# Substitutions in a minibinder against a bacterial 5'-nucleotidase

The target, a bacterial 5'-nucleotidase or one domain of it: MPYPIEEKLVVGISSNALFDLRTEDEIFKNEGLEEYRKYQVDNKAIVLEKGVGFPFIKRFLNINKIYSKEQPVEVVLLSRNSPETGVRIFNSIREYDLDITRAAFMSGGSAVNYIPAFNISLFLAMHEDDVKA

The starting binder, 89 residues long: LLYFVPIANPNTTYELEESDEGSLDDEDVVTAVAEIGDVEQTITMKFDNVKIKDGILHLPMRLVVVLKDKKTGEKKTKTYTLRFTQRIN

This is the structural model for those sequences.
Amino acid sequence: MPYPIEEKLVVGISSNALFDLRTEDEIFKNEGLEEYRKYQVDNKAIVLEKGVGFPFIKRFLNINKIYSKEQPVEVVLLSRNSPETGVRIFNSIREYDLDITRAAFMSGGSAVNYIPAFNISLFLAMHEDDVKA
Amino acid sequence: LLYFVPIANPNTTYELEESDEGSLDDEDVVTAVAEIGDVEQTITMKFDNVKIKDGILHLPMRLVVVLKDKKTGEKKTKTYTLRFTQRIN
């Protein structure tokens, strides 16, 4: 590879900001991990609903369409969700035709270790806990 | 609520200005609404003169954040001007 991809403005977004995961979060909270996993597997083919952060991500990615040669922006997904949810997240990214090619699944951990690793310059998150790290 | 968190790193710098007043024109804006309890957050964003010059991306953006208490109707408005400079070569 002649050029590293880290020479882009990197916008990170949490999965629950990109997609509306409130139903799934309620299942986890009210019914526990096993019922949550079952729900996500049973619904893996169903595209996730757009979250609050979705239109902002589309706008950032639109810069790459305007500057199609340079491709100056990259969007990276940071998710606290389990690998089972990751399948739905990637399927939904594909169905919405989002140019998001890198992701980290933190398994309930903090984003603090991944922000420097991805050179994230702007992070969009729904939870204050994701910000405080 | 949706949070925008700018982060400096070796390839990116930013300037941030904050004001209690402001609004954005309707043209070329993106708006989203988030809610938690009785608080409604409306975020409106606009990119200004985005350009690439001499291998450097200049991305100025403005955010207007309105927090509304749905019970009282009280609103608090903050306007953020955030200018990123990113080396891309």
């Amino acid at each position: 590879m002649p050029y590293p991809i880290e020479e882009k403005l990197v916008v990170g977004i949490s999965s629950n900001a990109l997609f509306d995961l409130r139903t799934e979060d309620e299942i986890f909270k009210n019914e526990g991990l096993e019922e949550y996993r079952k729900y996500q597997v049973d619904n893996k083919a169903i595209v996730l609903e757009k979250g609050v952060g979705f239109p902002f991500i589309k706008r950032f990615l639109n810069i790459n369409k305007i500057y199609s040669k340079e491709q100056p922006v990259e969007v990276v997904l940071l998710s606290r969700n389990s690998p089972e949810t990751g399948v739905r997240i990637f399927n939904s990214i594909r169905e919405y035709d989002l140019d998001i090619t890198r992701a980290a699944f933190m398994s309930g951990g903090s984003a603090v270790n991944y922000i420097p690793a991805f050179n994230i310059s702007l992070f969009l998150a729904m939870h204050e806990d994701d910000v405080k790290a | 609520l949706l949070y925008f968190v700018p982060i400096a790193n070796p390839n990116t710098t930013y300037e941030l200005e904050e004001s209690d007043e402001g609004s954005l024109d309707d043209e070329d804006v993106v708006t989203a609404v988030a809610e938690i309890g009785d608080v409604e957050q409306t975020i409106t964003m606009k990119f200004d003169n985005v350009k690439i010059k001499d291998g450097i991306l200049h991305l100025p953006m403005r955010l207007v954040v309105v927090l509304k208490d749905k019970k009282t109707g009280e609103k608090k408005t903050k306007t953020y001007t955030l200018r990123f400079t990113q080396r891309i070569n």

At the site, the binder's first strand pairs with the target strand containing Phe123 and Ala125. Other binder strands cover a target helix bearing Pro55, Phe56, Arg59, Phe60 and Ile63, and reach the target loop holding Tyr67, Glu70 and Pro72.

All structures and binding outcomes here come from computation, and none is measured. Each design makes substitutions in the best binder so far, called the baseline, and is compared with it.

## Design 1

Are Leu2→Pro and Phe47→Ile predicted to strengthen or weaken the complex?

Result: Neither, so the baseline stays. Pro2 gives up leucine's contacts with target Val52, Phe56, Leu124 and Met126. Ile47 still meets target Arg59, Phe60 and Ile63, suggesting that this strand position does not need an aromatic ring.

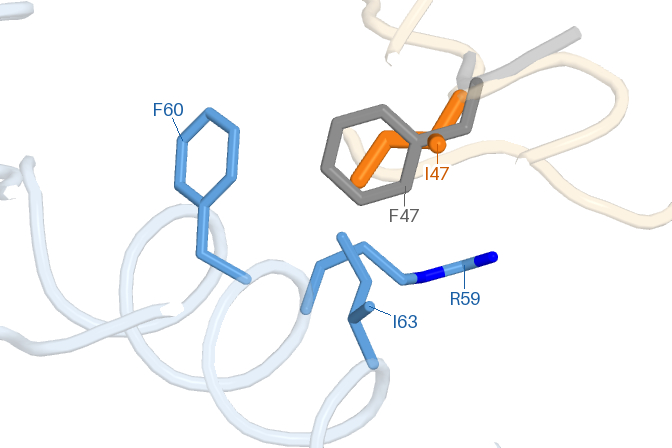
Phe47→Ile beside target Arg59, Phe60 and Ile63, with the old side chain gray, the new one orange and target residues blue. Each close-up shows one of several predicted models, with close polar atoms joined by dashes; some don't hold up in repeat predictions, and the text doesn't count them.

## Design 2

How do Ala34→Leu and Arg87→Ile alter the way the binder recognises the target?

Result: Predicted recognition is unchanged, and neither is kept. The longer Leu34 reaches from its strand to target Met126 as well as Val52, with no evident benefit. Position 87 only grazes target Glu7, whether charged or nonpolar.

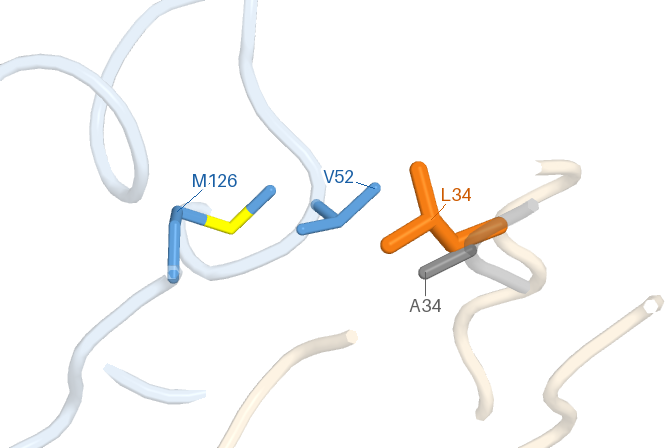
Ala34→Leu with target Val52 and Met126.

## Design 3

What is the binding outcome of Val29→Thr, Val30→Asp and Arg62→Thr?

Result: Unchanged predicted binding, so the baseline stands. Asp30 stays against target Pro55 and Phe56 and forms a salt bridge with target Arg59, as binder Asp28 now does too. Thr29 hydrogen-bonds to that arginine through its backbone, while position 62 stays out of contact. The charges are complementary, but the cost of shedding water may offset their attraction.

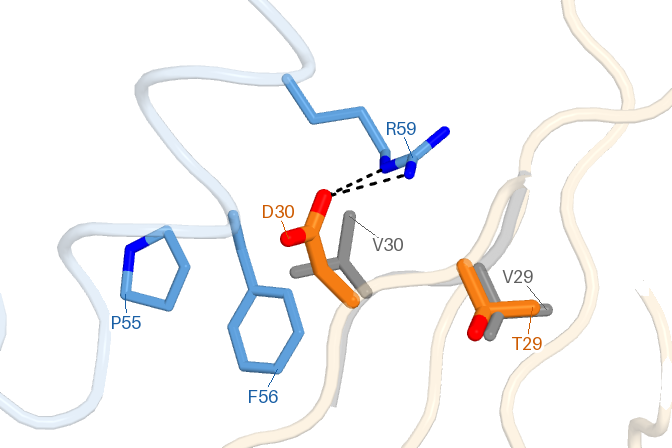
Val30→Asp and Val29→Thr with target Pro55, Phe56 and Arg59.

## Design 4

Would Asn11→His, Phe47→Leu and Ile52→Val make a stronger or a weaker candidate?

Result: Neither; it is predicted to be equivalent and is set aside. Leu47 preserves the contacts with target Arg59, Phe60 and Ile63, and the shorter Val52 those with target Tyr67, Glu70 and Pro72. These smaller hydrophobic side chains appear sufficient. Loop position 11 remains peripheral, brushing target Asn119 instead of Glu6.

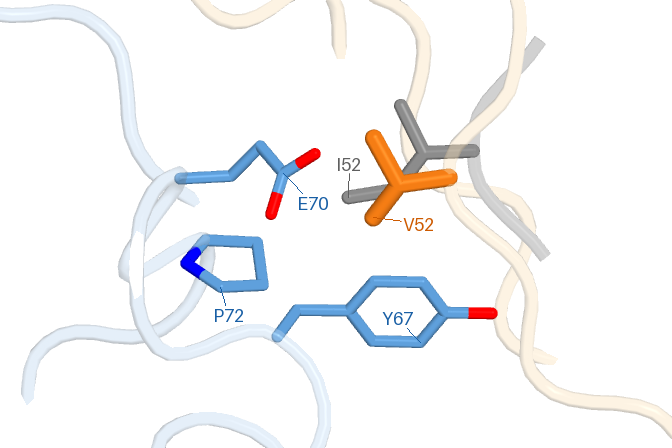
Ile52→Val with target Tyr67, Glu70 and Pro72.

## Design 5

Do Leu2→Phe and Gln86→Met strengthen or weaken the complex?

Result: They do neither in the prediction, and are not retained. Phe2 keeps leucine's partners and adds target Ala17, Gly53 and Ala125. Met86 adds target Glu7 to Lys8 and Leu9. Wider coverage near the binder's two ends brings no apparent advantage.

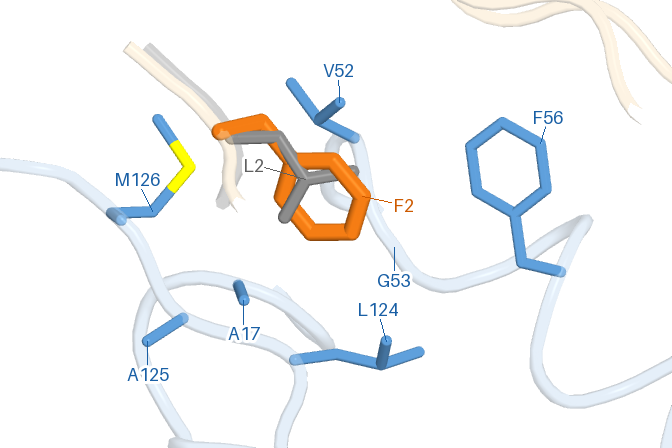
Leu2→Phe among target Ala17, Val52, Gly53, Phe56, Leu124, Ala125 and Met126.

## Design 6

How do Phe4→Trp, Leu57→Ile and Asn89→Leu affect recognition of the target?

Result: Modelled recognition is unchanged, as is the baseline. The larger ring of Trp4 fits against target Phe56, Leu122 and Leu124 and extends to Phe60. Ile57 keeps target Pro72 but loses Leu9, which binder Leu59 picks up, possibly compensating. The terminal residue 89 loses a faint contact with target Glu7.

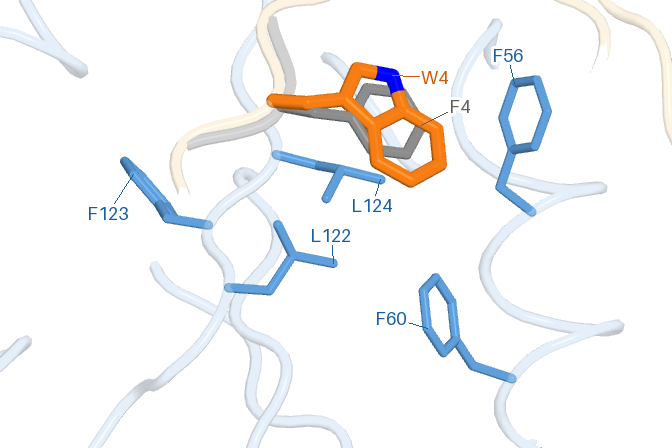
Phe4→Trp with target Phe56, Phe60, Leu122, Phe123 and Leu124.

## Design 7

How does binding fare with Val30→Glu and Leu59→Met?

Result: Predicted binding is unchanged, and neither is carried forward. Glu30 retains valine's contacts with target Pro55, Phe56 and Arg59 and adds a salt bridge to the arginine. The flexible Met59 spreads from target Ile63 to Leu9 and Phe60. Both suit their surroundings chemically, yet the pair gains nothing.

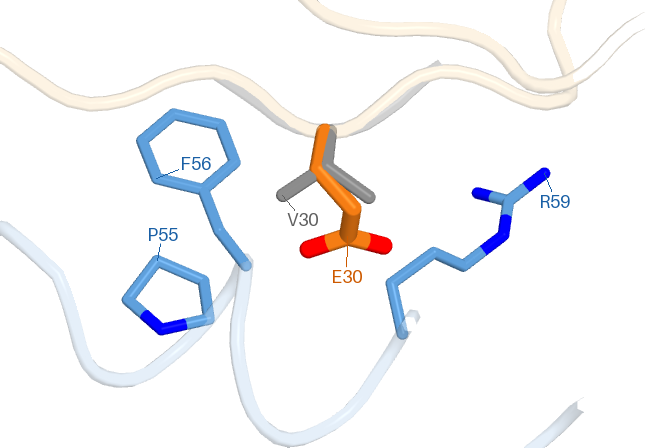
Val30→Glu with target Pro55, Phe56 and Arg59.

## Design 8

Is a variant with Val5→Lys, Ile7→Val and Val29→Thr a stronger or a weaker candidate?

Result: Stronger, by prediction, and all three enter the baseline. Binder positions 5 and 7 keep their backbone hydrogen bonds to target Phe123 and Ser121, though they lose side-chain contact with target Val131 and Ile120, respectively. Thr29 gains a backbone hydrogen bond to target Arg59, and binder Leu1 gains one to target His127. These bonds may help, but no single substitution can be credited, and Thr29 was also part of the neutral design 3.

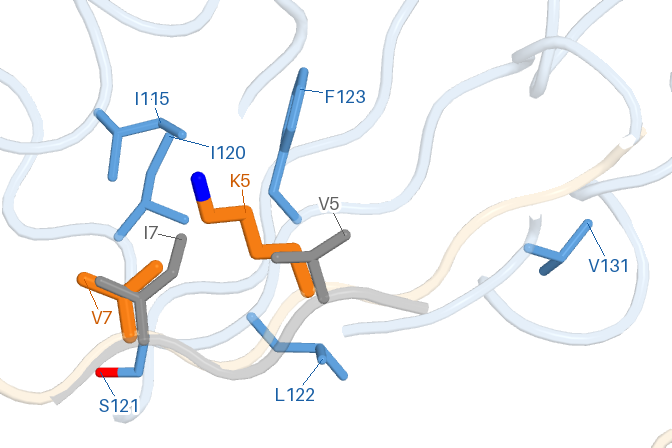
Ile7→Val and Val5→Lys with target Ile115, Ile120, Ser121, Leu122, Phe123 and Val131.

## Design 9

Does Leu2→Ala strengthen or weaken the complex?

Result: It is predicted to do neither, so Leu2 stays. Leucine lies against target Val52, Gly53, Phe56, Leu124, Ala125 and Met126, whereas alanine only skims part of that patch. Taken with the proline and phenylalanine variants, this suggests that the side chain contributes little despite its many neighbours.

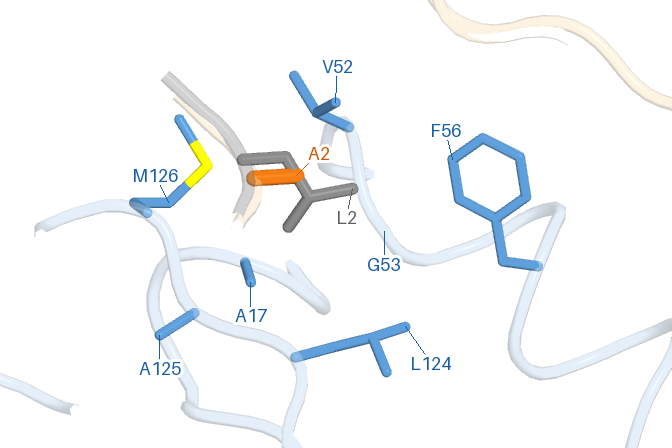
Leu2→Ala with target Ala17, Val52, Gly53, Phe56, Leu124, Ala125 and Met126.

## Design 10

How do Lys5→Thr, Val30→Ile and Gln41→Arg alter recognition?

Result: Predicted recognition worsens, and all three are dropped. Thr5 keeps the backbone bond to target Phe123, and position 41 has no lasting contact before or after. Ile30 still touches target Pro55 and Arg59 but loses Phe56, as do binder Leu2 and Ala32. The bulkier isoleucine may disturb the fit against the helix, although the other substitutions could equally be responsible.

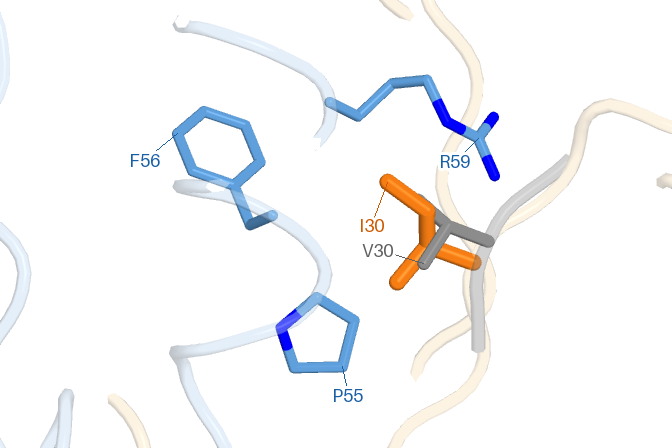
Val30→Ile with target Pro55, Phe56 and Arg59.

## Design 11

What is the binding outcome of Asp28→Asn?

Result: Unchanged binding is computed, and Asp28 remains. This loop residue hydrogen-bonds to target Arg59 through its backbone, which asparagine does equally well. The negative charge therefore seems dispensable in this baseline.

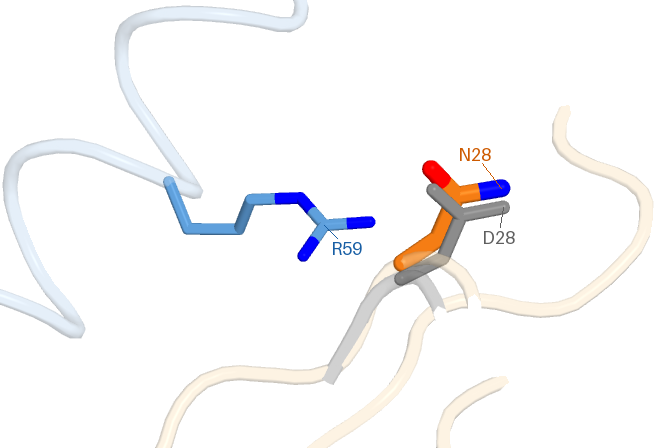
Asp28→Asn with target Arg59.

## Design 12

Would the Ser19→Lys variant be a stronger or a weaker candidate?

Result: Stronger, the prediction suggests, and Lys19 joins the baseline. Neither serine nor lysine at this strand position makes lasting contact with the target. Elsewhere, binder Lys5 gains contact with target Val131, while binder Leu1 loses its bond to target His127. The contacts do not explain the improvement.

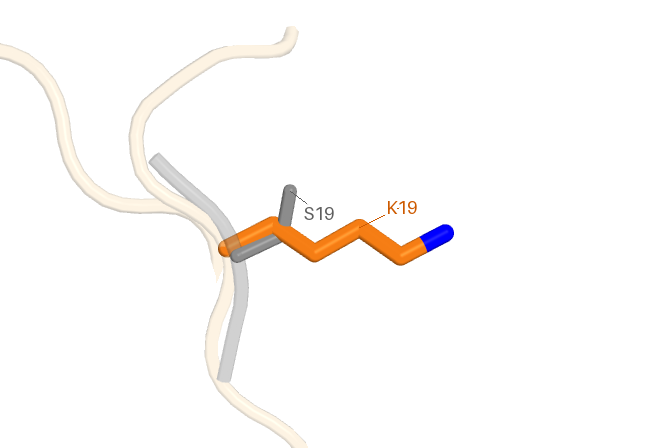
Ser19→Lys, with no target residue near enough to be drawn.

## Design 13

Do Val30→Asp and Ala32→Gly strengthen or weaken the complex?

Result: They are predicted to strengthen it, and both enter the baseline. Asp30 forms a salt bridge with target Arg59 while staying against Pro55 and Phe56, and binder Asp28 also pairs with the arginine. Gly32 lacks the methyl group that rested on target Val52 and Phe56, and binder Phe4 loses target Phe56 and Leu124.

Acids at position 30 brought no gain in designs 3 and 7, so the salt bridge alone is an incomplete explanation. Glycine may let the strand settle differently against the helix, but it is not tested separately.

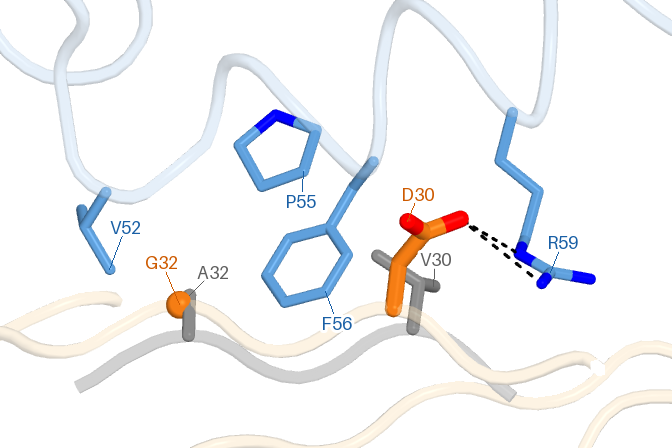
Val30→Asp and Ala32→Gly with target Val52, Pro55, Phe56 and Arg59.

## Design 14

How do Ile52→Leu and Leu57→Ile change the way the binder recognises the target?

Result: Modelled recognition worsens, so the baseline stays. Leu52 gains a backbone hydrogen bond to target Tyr67 but loses Pro72, and Ile57 loses target Leu9. Binder Leu2, Asp30 and Ile43 also lose target Phe56. Because Ile57 was tolerated in design 6, suspicion falls on the different branching of Leu52, the combination, or the changed baseline.

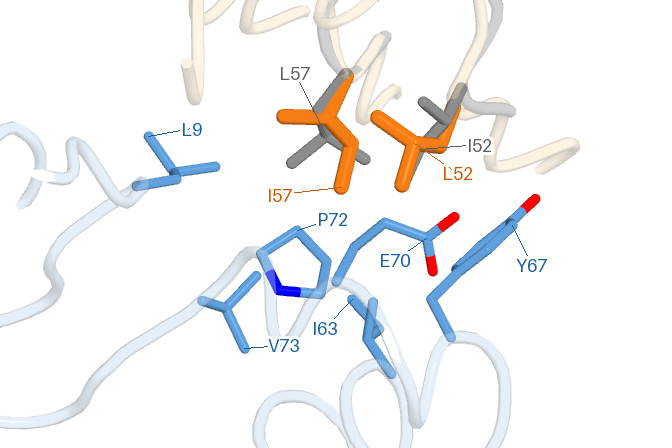
Ile52→Leu and Leu57→Ile with target Leu9, Ile63, Tyr67, Glu70, Pro72 and Val73.

## Design 15

How does binding fare with Leu1→Trp, Tyr3→Met and Arg87→Ser?

Result: Predicted binding is greatly impaired, and none is kept. Met3 preserves the backbone bond to target Ala125 but loses the tyrosine's contacts with target Met126, His127, Glu128 and Val131. Positions 1 and 87 touch the target only lightly, before and after. Binder Leu2, Asp30 and Ile43 again lose target Phe56. Removing the broad aromatic ring is the likeliest cause, though it is not isolated.

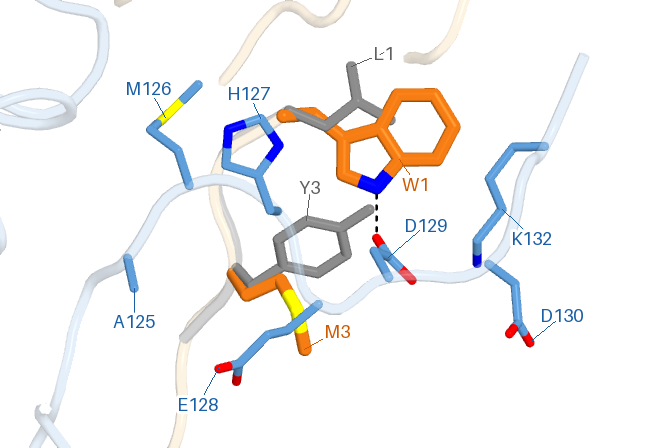
Tyr3→Met and Leu1→Trp with target Ala125, Met126, His127, Glu128, Asp129, Asp130 and Lys132.

## Design 16

Would Arg62→Thr make a stronger or a weaker candidate?

Result: Neither; the prediction is about the same, and Arg62 stays. Neither side chain engages the target from this strand position, consistent with the neutral outcome.

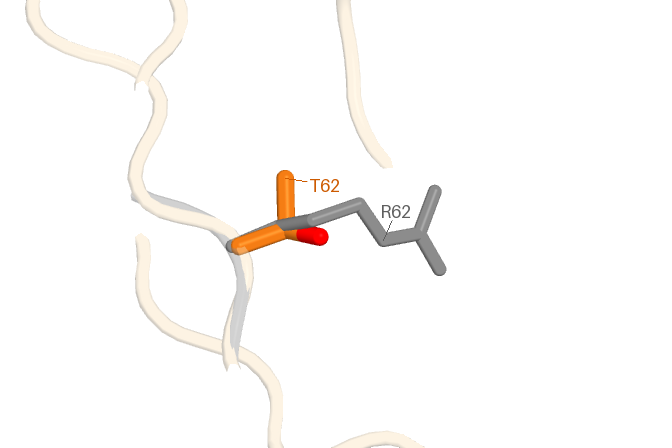
Arg62→Thr, with no target residue within drawing range.

## Design 17

Do Lys5→Tyr, Met45→Glu and Leu57→Phe strengthen or weaken the complex?

Result: They are predicted to weaken it greatly, and are discarded. Tyr5 keeps the backbone bond to target Phe123 and leans on that residue, but loses lysine's hydrogen bond and contact with target Val131. Glu45 gains a salt bridge with target Arg59 but loses Phe60, placing a charge where methionine met an aromatic patch. Phe57 adds target Ile63 and Val73 to Leu9 and Pro72. Burying the acid is a plausible cause, but either new ring could contribute.

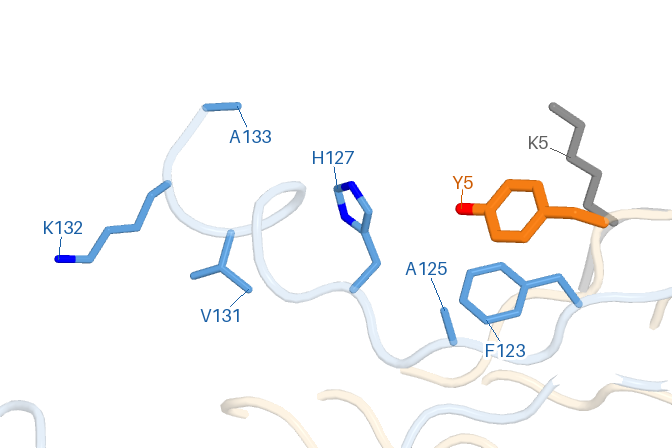
Lys5→Tyr with target Phe123, Ala125, His127, Val131, Lys132 and Ala133.

## The final binder

The best overall is design 13, carrying Val5→Lys, Ile7→Val, Ser19→Lys, Val29→Thr, Val30→Asp and Ala32→Gly. It is predicted to bind far better than the starting binder, and its interface is modelled with confidence.

Its sequence: LLYFKPVANPNTTYELEEKDEGSLDDEDTDTGVAEIGDVEQTITMKFDNVKIKDGILHLPMRLVVVLKDKKTGEKKTKTYTLRFTQRIN

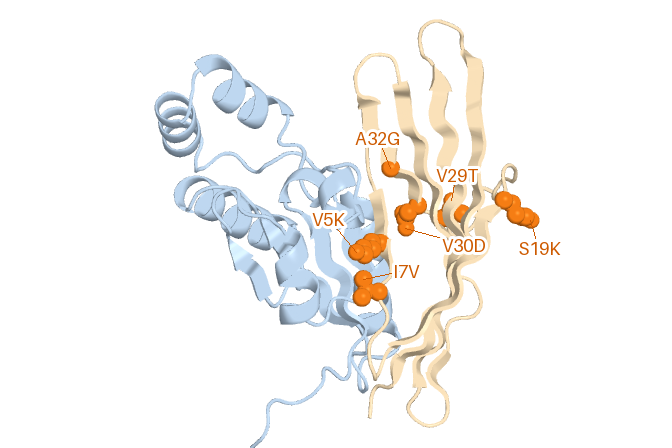
The final complex, with the target pale blue, the binder pale orange and side chains that differ from the start as orange spheres.

## What this target wants from a binder

The predictions favor backbone pairing of binder positions 3, 5 and 7 with target Ala125, Phe123 and Ser121. Along this edge, they favor the aromatic Tyr3 over target residues Met126 to Glu128, Lys5 reaching target Val131, and the compact Val7 against target Ile115.

Across target Phe56, Phe60 and Ile63, they favor hydrophobic side chains at binder positions 43, 45, 47, 59 and 61. Binder Ile52 and Leu57 continue that surface to target Pro72, and Leu57 and Phe84 cover target Leu9. Acids suit binder positions 28 and 30 beside target Arg59, with the predicted gain appearing when Asp30 accompanies Gly32. Lys19 is favored for reasons the contacts do not reveal.

Extra bulk at binder positions 2, 4 and 34 brings no predicted reward in the combinations tried. The predictions caution against removing the ring at position 3, putting an acid at 45, replacing Lys5 with threonine or tyrosine, and pairing Leu52 with Ile57. Each warning comes from a design with several substitutions, so it marks a risk without establishing a single cause.